Researcher: The binder covers a patch of strands on a Clan AA aspartic protease, along with the loops and helical surface beside it.

The target sequence is: MGYARVKGLIGRRKGEGEEVEFLVDTGAFYTIIPPTLAERLHVKAVEVTELTLADKRRVMAGVTVAYIKLLDREGDLPIAIMDSPEPLLGATTLEGLGLKVDPVTGKLEHSRPYGLATL

The starting minibinder, 94 residues long, is: DSIVLELDGNILNITFTSKDGTETAKLDLKKDRKVKIKVGKDEVTVSILHDEDGQAIFLIEDKNKKNLSYAALMRDKKKPKKVTLELGKMPFIQ

The two are predicted to dock like this:
């Protein structure tokens, strides 16, 4: 089994945005979108932070919140904006929505009976 | 290390606890977007990323930028919401 790819909606808010195919990368903390996609979605960084990539390099990335929907789970989640050849689906989005990727099928599944929860 | 966040109106009350002790701080969202809290040589920054539709989302970073967390707190309740996070672990609904 090579890479898992999943489709989801991402945008500035619910009802805005577009469908995106993400490469699943659970080694990445944030879901990452390239600046060209962020511009098209009207999603702007509100903070800048240093991220450690899977290869241990440290890079500066913009951070903001975007609306994301995967399967039947949705919510506003932090994302990073930085150069990437394709959008990456990170651990915080999966954990935030209570989802996991089945390693055999490469498909999204519920990891718990509820999605994004707040207090 | 741990962070306790309590949002009361536009005031975020923050308690940062590390091996060196505990400190508290306030972030007044009408005035500032972020605040730093130091305990001994440990430091975190708490920033507001989003405050819309009755939901406030905060980013929490330590001074080394190696540990990140975030928290979503809903504003539509009458009582302050309190969330406890452990730095370096997945932040949602911990």
């Amino acid at each position: 089994m090579g890479y898992a790819r999943v489709k989801g909606l991402i945008g500035r808010r619910k009802g805005e945005g577009e469908e995106v195919e993400f490469l699943v990368d659970t080694g990445a903390f944030y879901t990452i979108i390239p600046p060209t996609l962020a511009e098209r979605l009207h999603v702007k960084a509100v903070e800048v932070t240093e991220l450690t990539l899977a290869d241990k390099r440290r890079v500066m990335a913009g951070v903001t919140v975007a609306y994301i929907k995967l399967l039947d789970r949705e919510g506003d989640l932090p994302i990073a904006i930085m150069d990437s050849p394709e959008p990456l689906l990170g651990a915080t989005t999966l954990e935030g929505l209570g989802l996991k990727v089945d390693p055999v099928t490469g498909k999204l599944e519920h990891s718990r009976p509820y999605g994004l929860a707040t207090l | 290390d741990s962070i306790v966040l309590e949002l009361d109106g536009n005031i975020l009350n923050i308690t940062f606890t590390s091996k060196d002790g505990t400190e508290t701080a306030k972030l007044d969202l009408k005035k500032d977007r972020k605040v730093k809290i130091k305990v001994g040589k440990d430091e975190v920054t708490v920033s507001i990323l989003h405050d819309e539709d009755g939901q406030a989302i905060f980013l929490i970073e330590d001074k080394n930028k190696k540990n990140l967390s975030y928290a979503a707190l809903m504003r539509d309740k009458k009582k302050p919401k309190k969330v406890t996070l452990e730095l370096g672990k997945m932040p949602f609904i911990q």

Modeller: All structures and binding outcomes here come from computation, not measurement. Each candidate is built on the best design so far, the reference, and compared with it.

Researcher: Does binding rise after M90P?

Modeller: No, predicted binding falls sharply. The binder's loop residue M90 rests against the target's helical T92 and E95. With proline there, no reliable pose emerges.

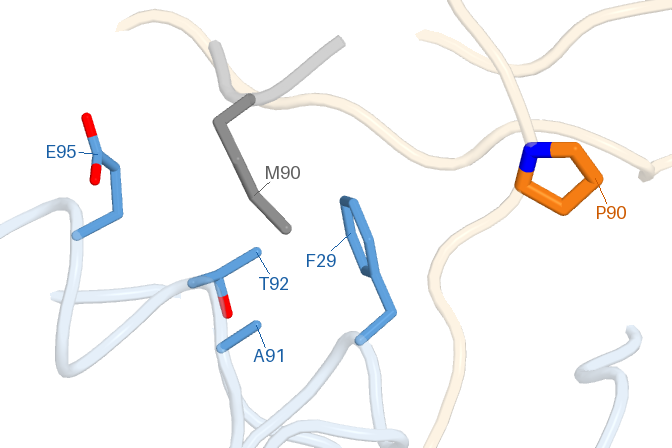
M90P overlaid on the earlier pose, with the old side chain gray, the new one orange, and target F29, A91, T92 and E95 blue. Only one of the repeated predictions is pictured each time, with dashes for its possible hydrogen bonds; only those that persist from model to model count as bonds in the text.

Researcher: In your opinion, does Q55M push affinity up or down?

Modeller: Far down, in the prediction. Q55, on binder strand 6, hydrogen-bonds to target D76. Methionine cannot donate that bond, though the candidate's placement is too uncertain to confirm a cause.

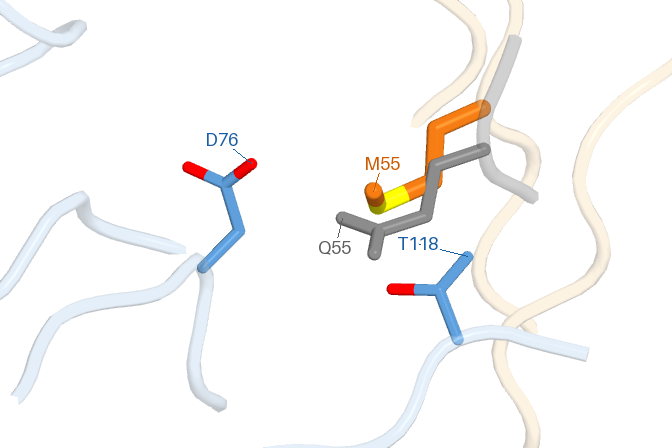
Q55M beside target D76 and T118.

Researcher: If we swap in H50M/L59Y, does the binder hold on any differently?

Modeller: Yes, it is predicted to lose much of its hold. On binder strands 5 and 6, H50 lies against target V65, while L59 grazes target Y30 and V63. The candidate has no dependable pose, and neither swap can be blamed alone.

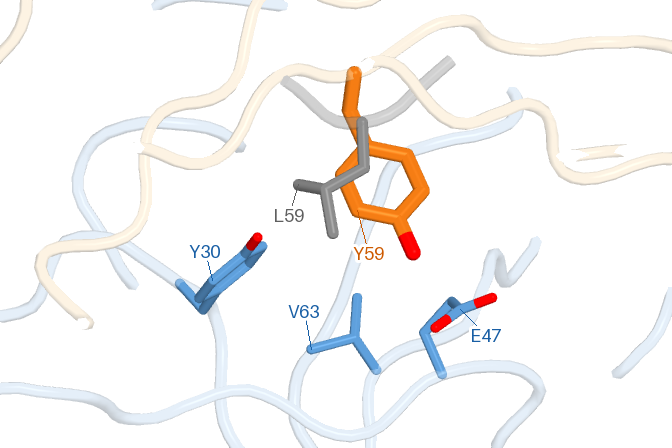
L59Y overlaid on the earlier pose, near target Y30, E47 and V63.

Researcher: Is Y70E harmful or helpful?

Modeller: Very harmful, as modelled, with no convincing pose. Y70, on binder strand 7, covers target L77, P78 and T92 and hydrogen-bonds to the T92 backbone. A negative charge probably suits this largely nonpolar patch much less than a ring does.

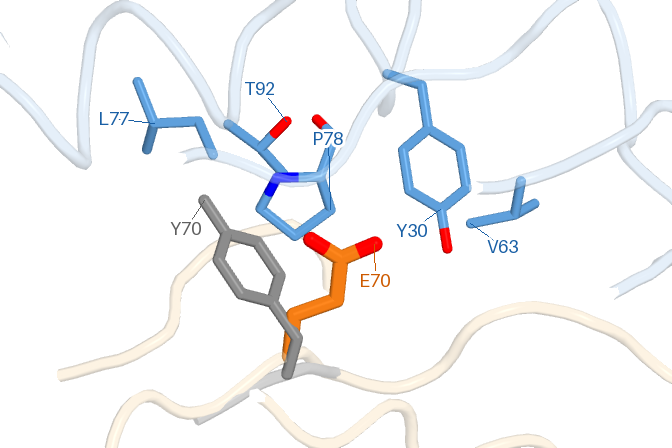
Y70E overlaid on the earlier pose, near target L77, P78 and T92.

Researcher: Tell me whether binding rises after A72N/M90P.

Modeller: Yes, predicted binding rises, and this becomes the reference. On binder strand 7, A72 brushes target T118, while N72 also brushes D76 and L119. P90 keeps only a faint touch on target E95, and binder Q94 settles against target L119. Since M90P alone does badly, A72N makes the difference in this pairing, but such light contacts don't explain how.

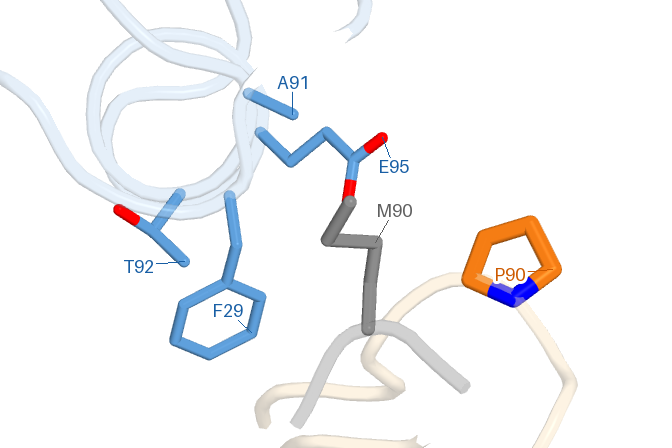
M90P beside target F29, A91, T92 and E95.

Researcher: Which way does N64L/N72Y push affinity?

Modeller: Down, by the prediction. The binder's loop residue N64 has a backbone hydrogen bond with target R58, whereas L64 finds no lasting partner. Y72 leans more fully on target L119, binder K66 meets R58, and binder L59 replaces L49 against target E47. The losses may outweigh the gains, but the swaps aren't separated.

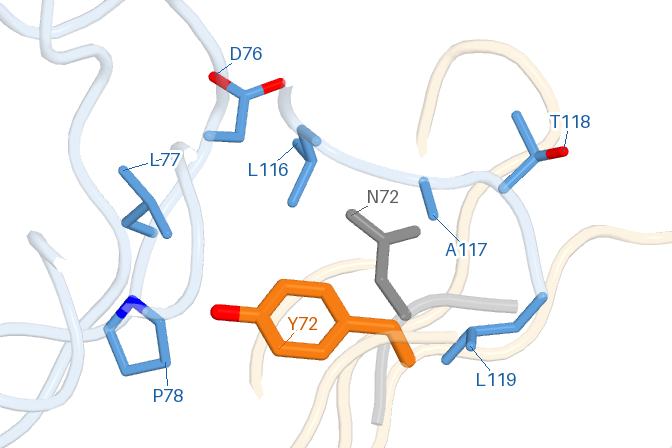
N72Y near target D76, T118 and L119.

Researcher: With L73R/Q94V, does the binder hold on any differently?

Modeller: Yes, its modelled hold is far weaker. On strand 7, R73 skims target A117 and T118, where L73 has no stable contact. At the binder's tip, V94 gives up glutamine's contact with target L119. Binder N72 gains a hydrogen bond to the backbone of target D76, while Q55 loses its bond to that residue. Either swap could be responsible.

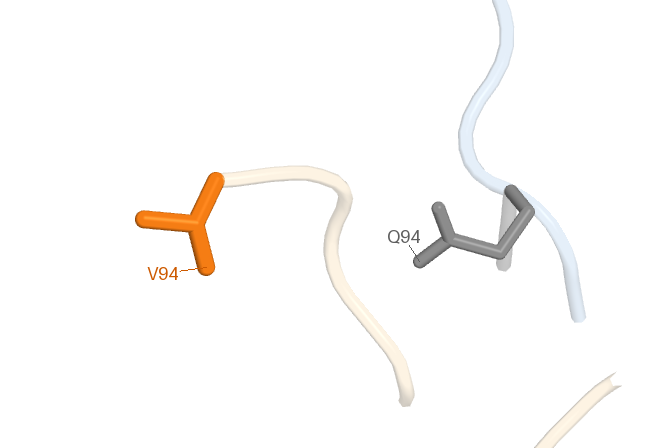
Q94V with the old binder overlaid on the new pose and no target residue close enough to draw.

Researcher: Does S47Y/Q94M harm or help?

Modeller: It harms predicted binding greatly. On binder strand 5, Y47 meets target E47 just as serine does, while M94 trades packing against target L119 for a graze of A117. The binder shifts, separating its L49 from target E47 and its Y70 from target T92. That disturbance of the strand contacts may be the cost.

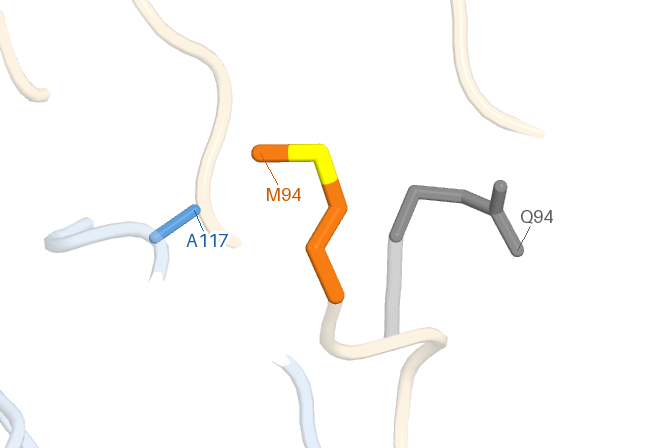
Q94M near target A117, with the old binder overlaid on the new pose.

Researcher: Does binding rise after Y70W?

Modeller: Yes, it is predicted to rise, so W70 joins N72 and P90 in the reference. Tryptophan keeps tyrosine's contacts with target L77, P78 and T92 and extends to F29 and G96. Binder L49 also gains contact with P78, although Q94 leaves target L119. The larger ring system plausibly covers this nonpolar patch more fully.

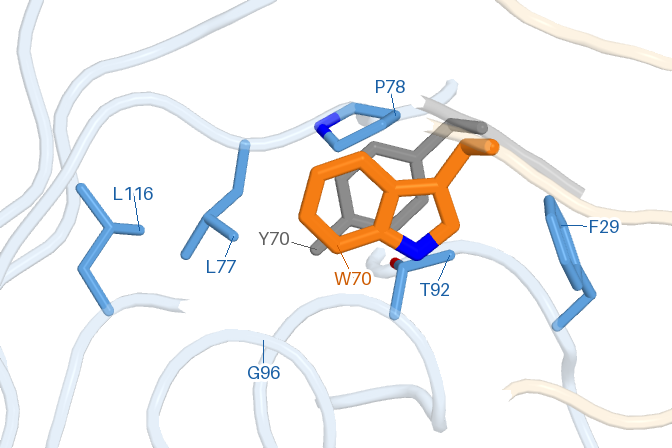
Y70W among target F29, L77, P78, T92 and G96.

Researcher: What's your view of L68D/S69W: affinity up or down?

Modeller: Down, as computed. The binder's loop residue L68 sits against target F29 and Y30, and aspartate keeps both contacts while adding a hydrogen bond to Y30. W69, like serine, only skims F29. Partly burying a charge beside aromatic rings may cost more than the bond repays, though tryptophan could share the blame.

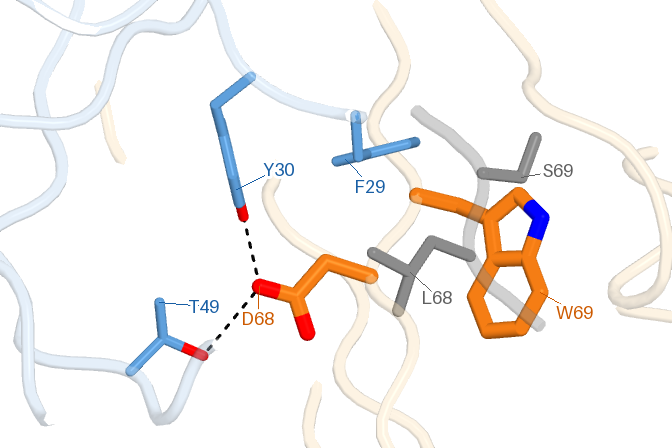
L68D/S69W beside target F29, Y30 and T49.

Researcher: If we swap in Q55K, does the hold change?

Modeller: Yes, the expected hold weakens. Glutamine's hydrogen bond to target D76 becomes a salt bridge. Opposite charges attract, but both must shed water to pair, so a neutral amide may suit this spot better.

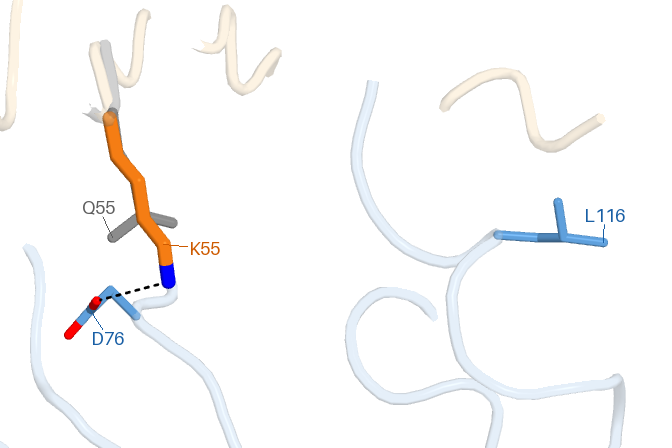
Q55K beside target D76 and L116.

Researcher: Is E61D/W70L harmful or helpful?

Modeller: Strongly harmful in the prediction, which yields no trustworthy pose. E61, on binder strand 6, only brushes target Y30 and T49 in the reference, whereas W70 spans the patch around target P78. Leucine's smaller surface is the likelier problem, but the shorter acid may matter too.

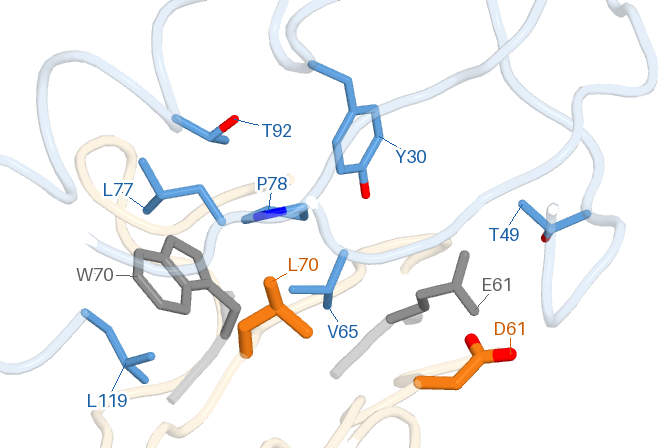
E61D/W70L near target Y30, T49, L77, P78 and T92.

Researcher: Tell me whether binding rises after K81G.

Modeller: No, predicted binding stays about flat, and the reference keeps K81. Either residue on binder strand 8 makes only glancing contact with target L119. The bond from binder Q55 to target D76 also disappears, suggesting that it isn't indispensable.

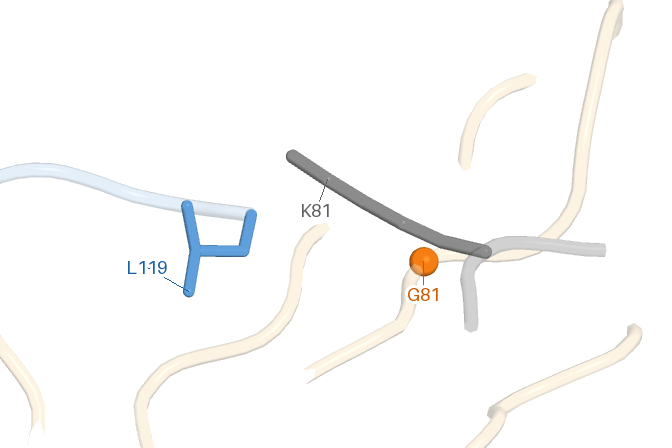
K81G beside target L119.

Researcher: Would you expect S69W/P90R to push affinity up or down?

Modeller: Down, according to the model. W69 again just skims target F29, and R90 loses proline's contact with target E95 despite its opposite charge. The pose moves: binder L49 leaves target P78, F92 switches from target E95 to F29, and Q94 forms a backbone-to-backbone hydrogen bond with target T52. Those new contacts apparently don't compensate, and neither swap is isolated.

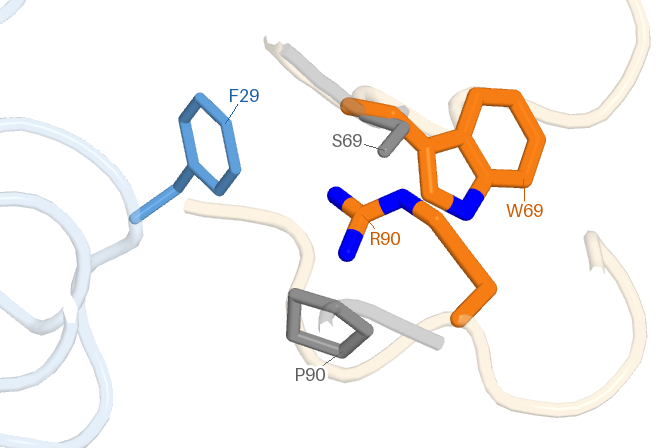
S69W/P90R with target F29, the old binder overlaid on the new pose.

Researcher: With L68P swapped in, does the binder hold on any differently?

Modeller: Yes, it is predicted to hold better, and P68 enters the reference. Where leucine touches target F29 and Y30, proline nestles against Y30, T49 and L51, with a backbone hydrogen bond to Y30. Nearby, binder K66 gains backbone hydrogen bonds to target T52 and R58, and binder N67 takes up F29. Proline restricts the backbone, which may set the whole loop in a shape that fits.

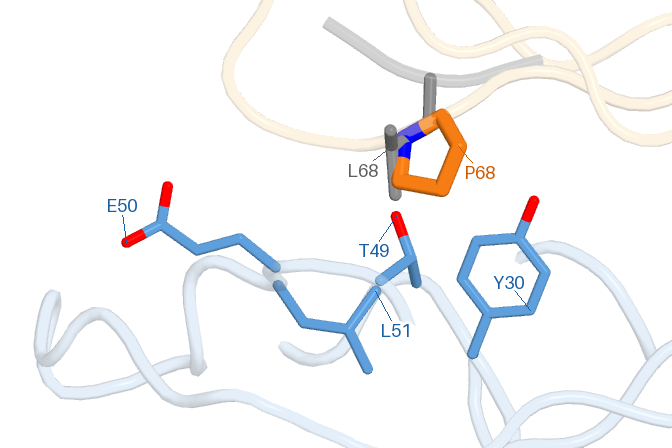
L68P near target Y30, T49, E50 and L51, with the old binder overlaid on the new pose.

Researcher: Does Q55N harm or help?

Modeller: It harms modelled binding severely, so Q55 stays. Asparagine keeps the amide but is one carbon shorter, and the hydrogen bond to target D76 fades to a faint touch. Reach probably matters, though K81G loses that bond with little effect, so the size of the drop is unexplained.

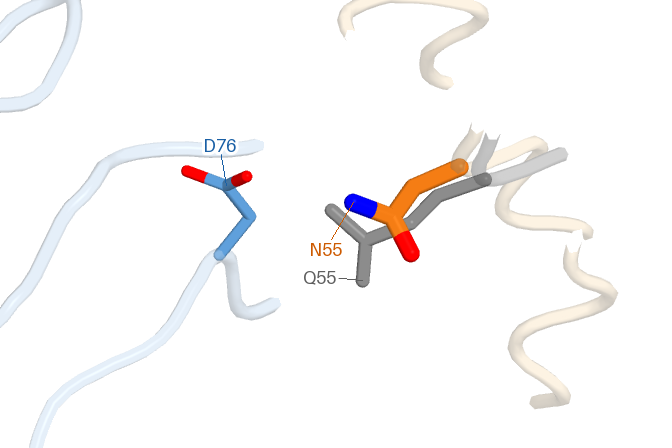
Q55N beside target D76.

Researcher: Which design comes out best overall?

Modeller: The one carrying L68P/Y70W/A72N/M90P. Its predicted binding is far better than the start's, and its interface is modelled with confidence.

Its sequence is: DSIVLELDGNILNITFTSKDGTETAKLDLKKDRKVKIKVGKDEVTVSILHDEDGQAIFLIEDKNKKNPSWANLMRDKKKPKKVTLELGKPPFIQ

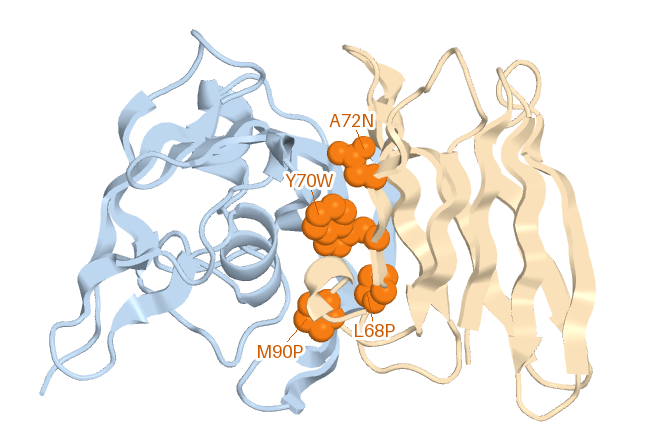
The whole final complex, with the target pale blue, the binder pale orange, and side chains that differ from the start as orange spheres.

Researcher: What does this target want from a binder?

Modeller: The predictions favor a large aromatic at binder position 70, where tryptophan ends up against target Y30, L77 and P78. They favor proline at 68, with its loop bonding to target Y30, T52 and R58, and glutamine at 55, a long, neutral donor facing target D76. P90 is favored only in the company of N72.

Around these, the best design keeps nonpolar L49 and I57, together with H50, over target V65. Binder K34 forms a salt bridge with target E47, and binder E61 hydrogen-bonds to target T49, though none of these positions is varied alone.

The predictions argue against a negative charge at 70 and against methionine, lysine or asparagine at 55. Leucine at 70, aspartate at 68 and tryptophan at 69 also look unpromising, though only paired swaps speak to them. An added hydrogen bond or salt bridge is no guarantee of better predicted binding on this surface.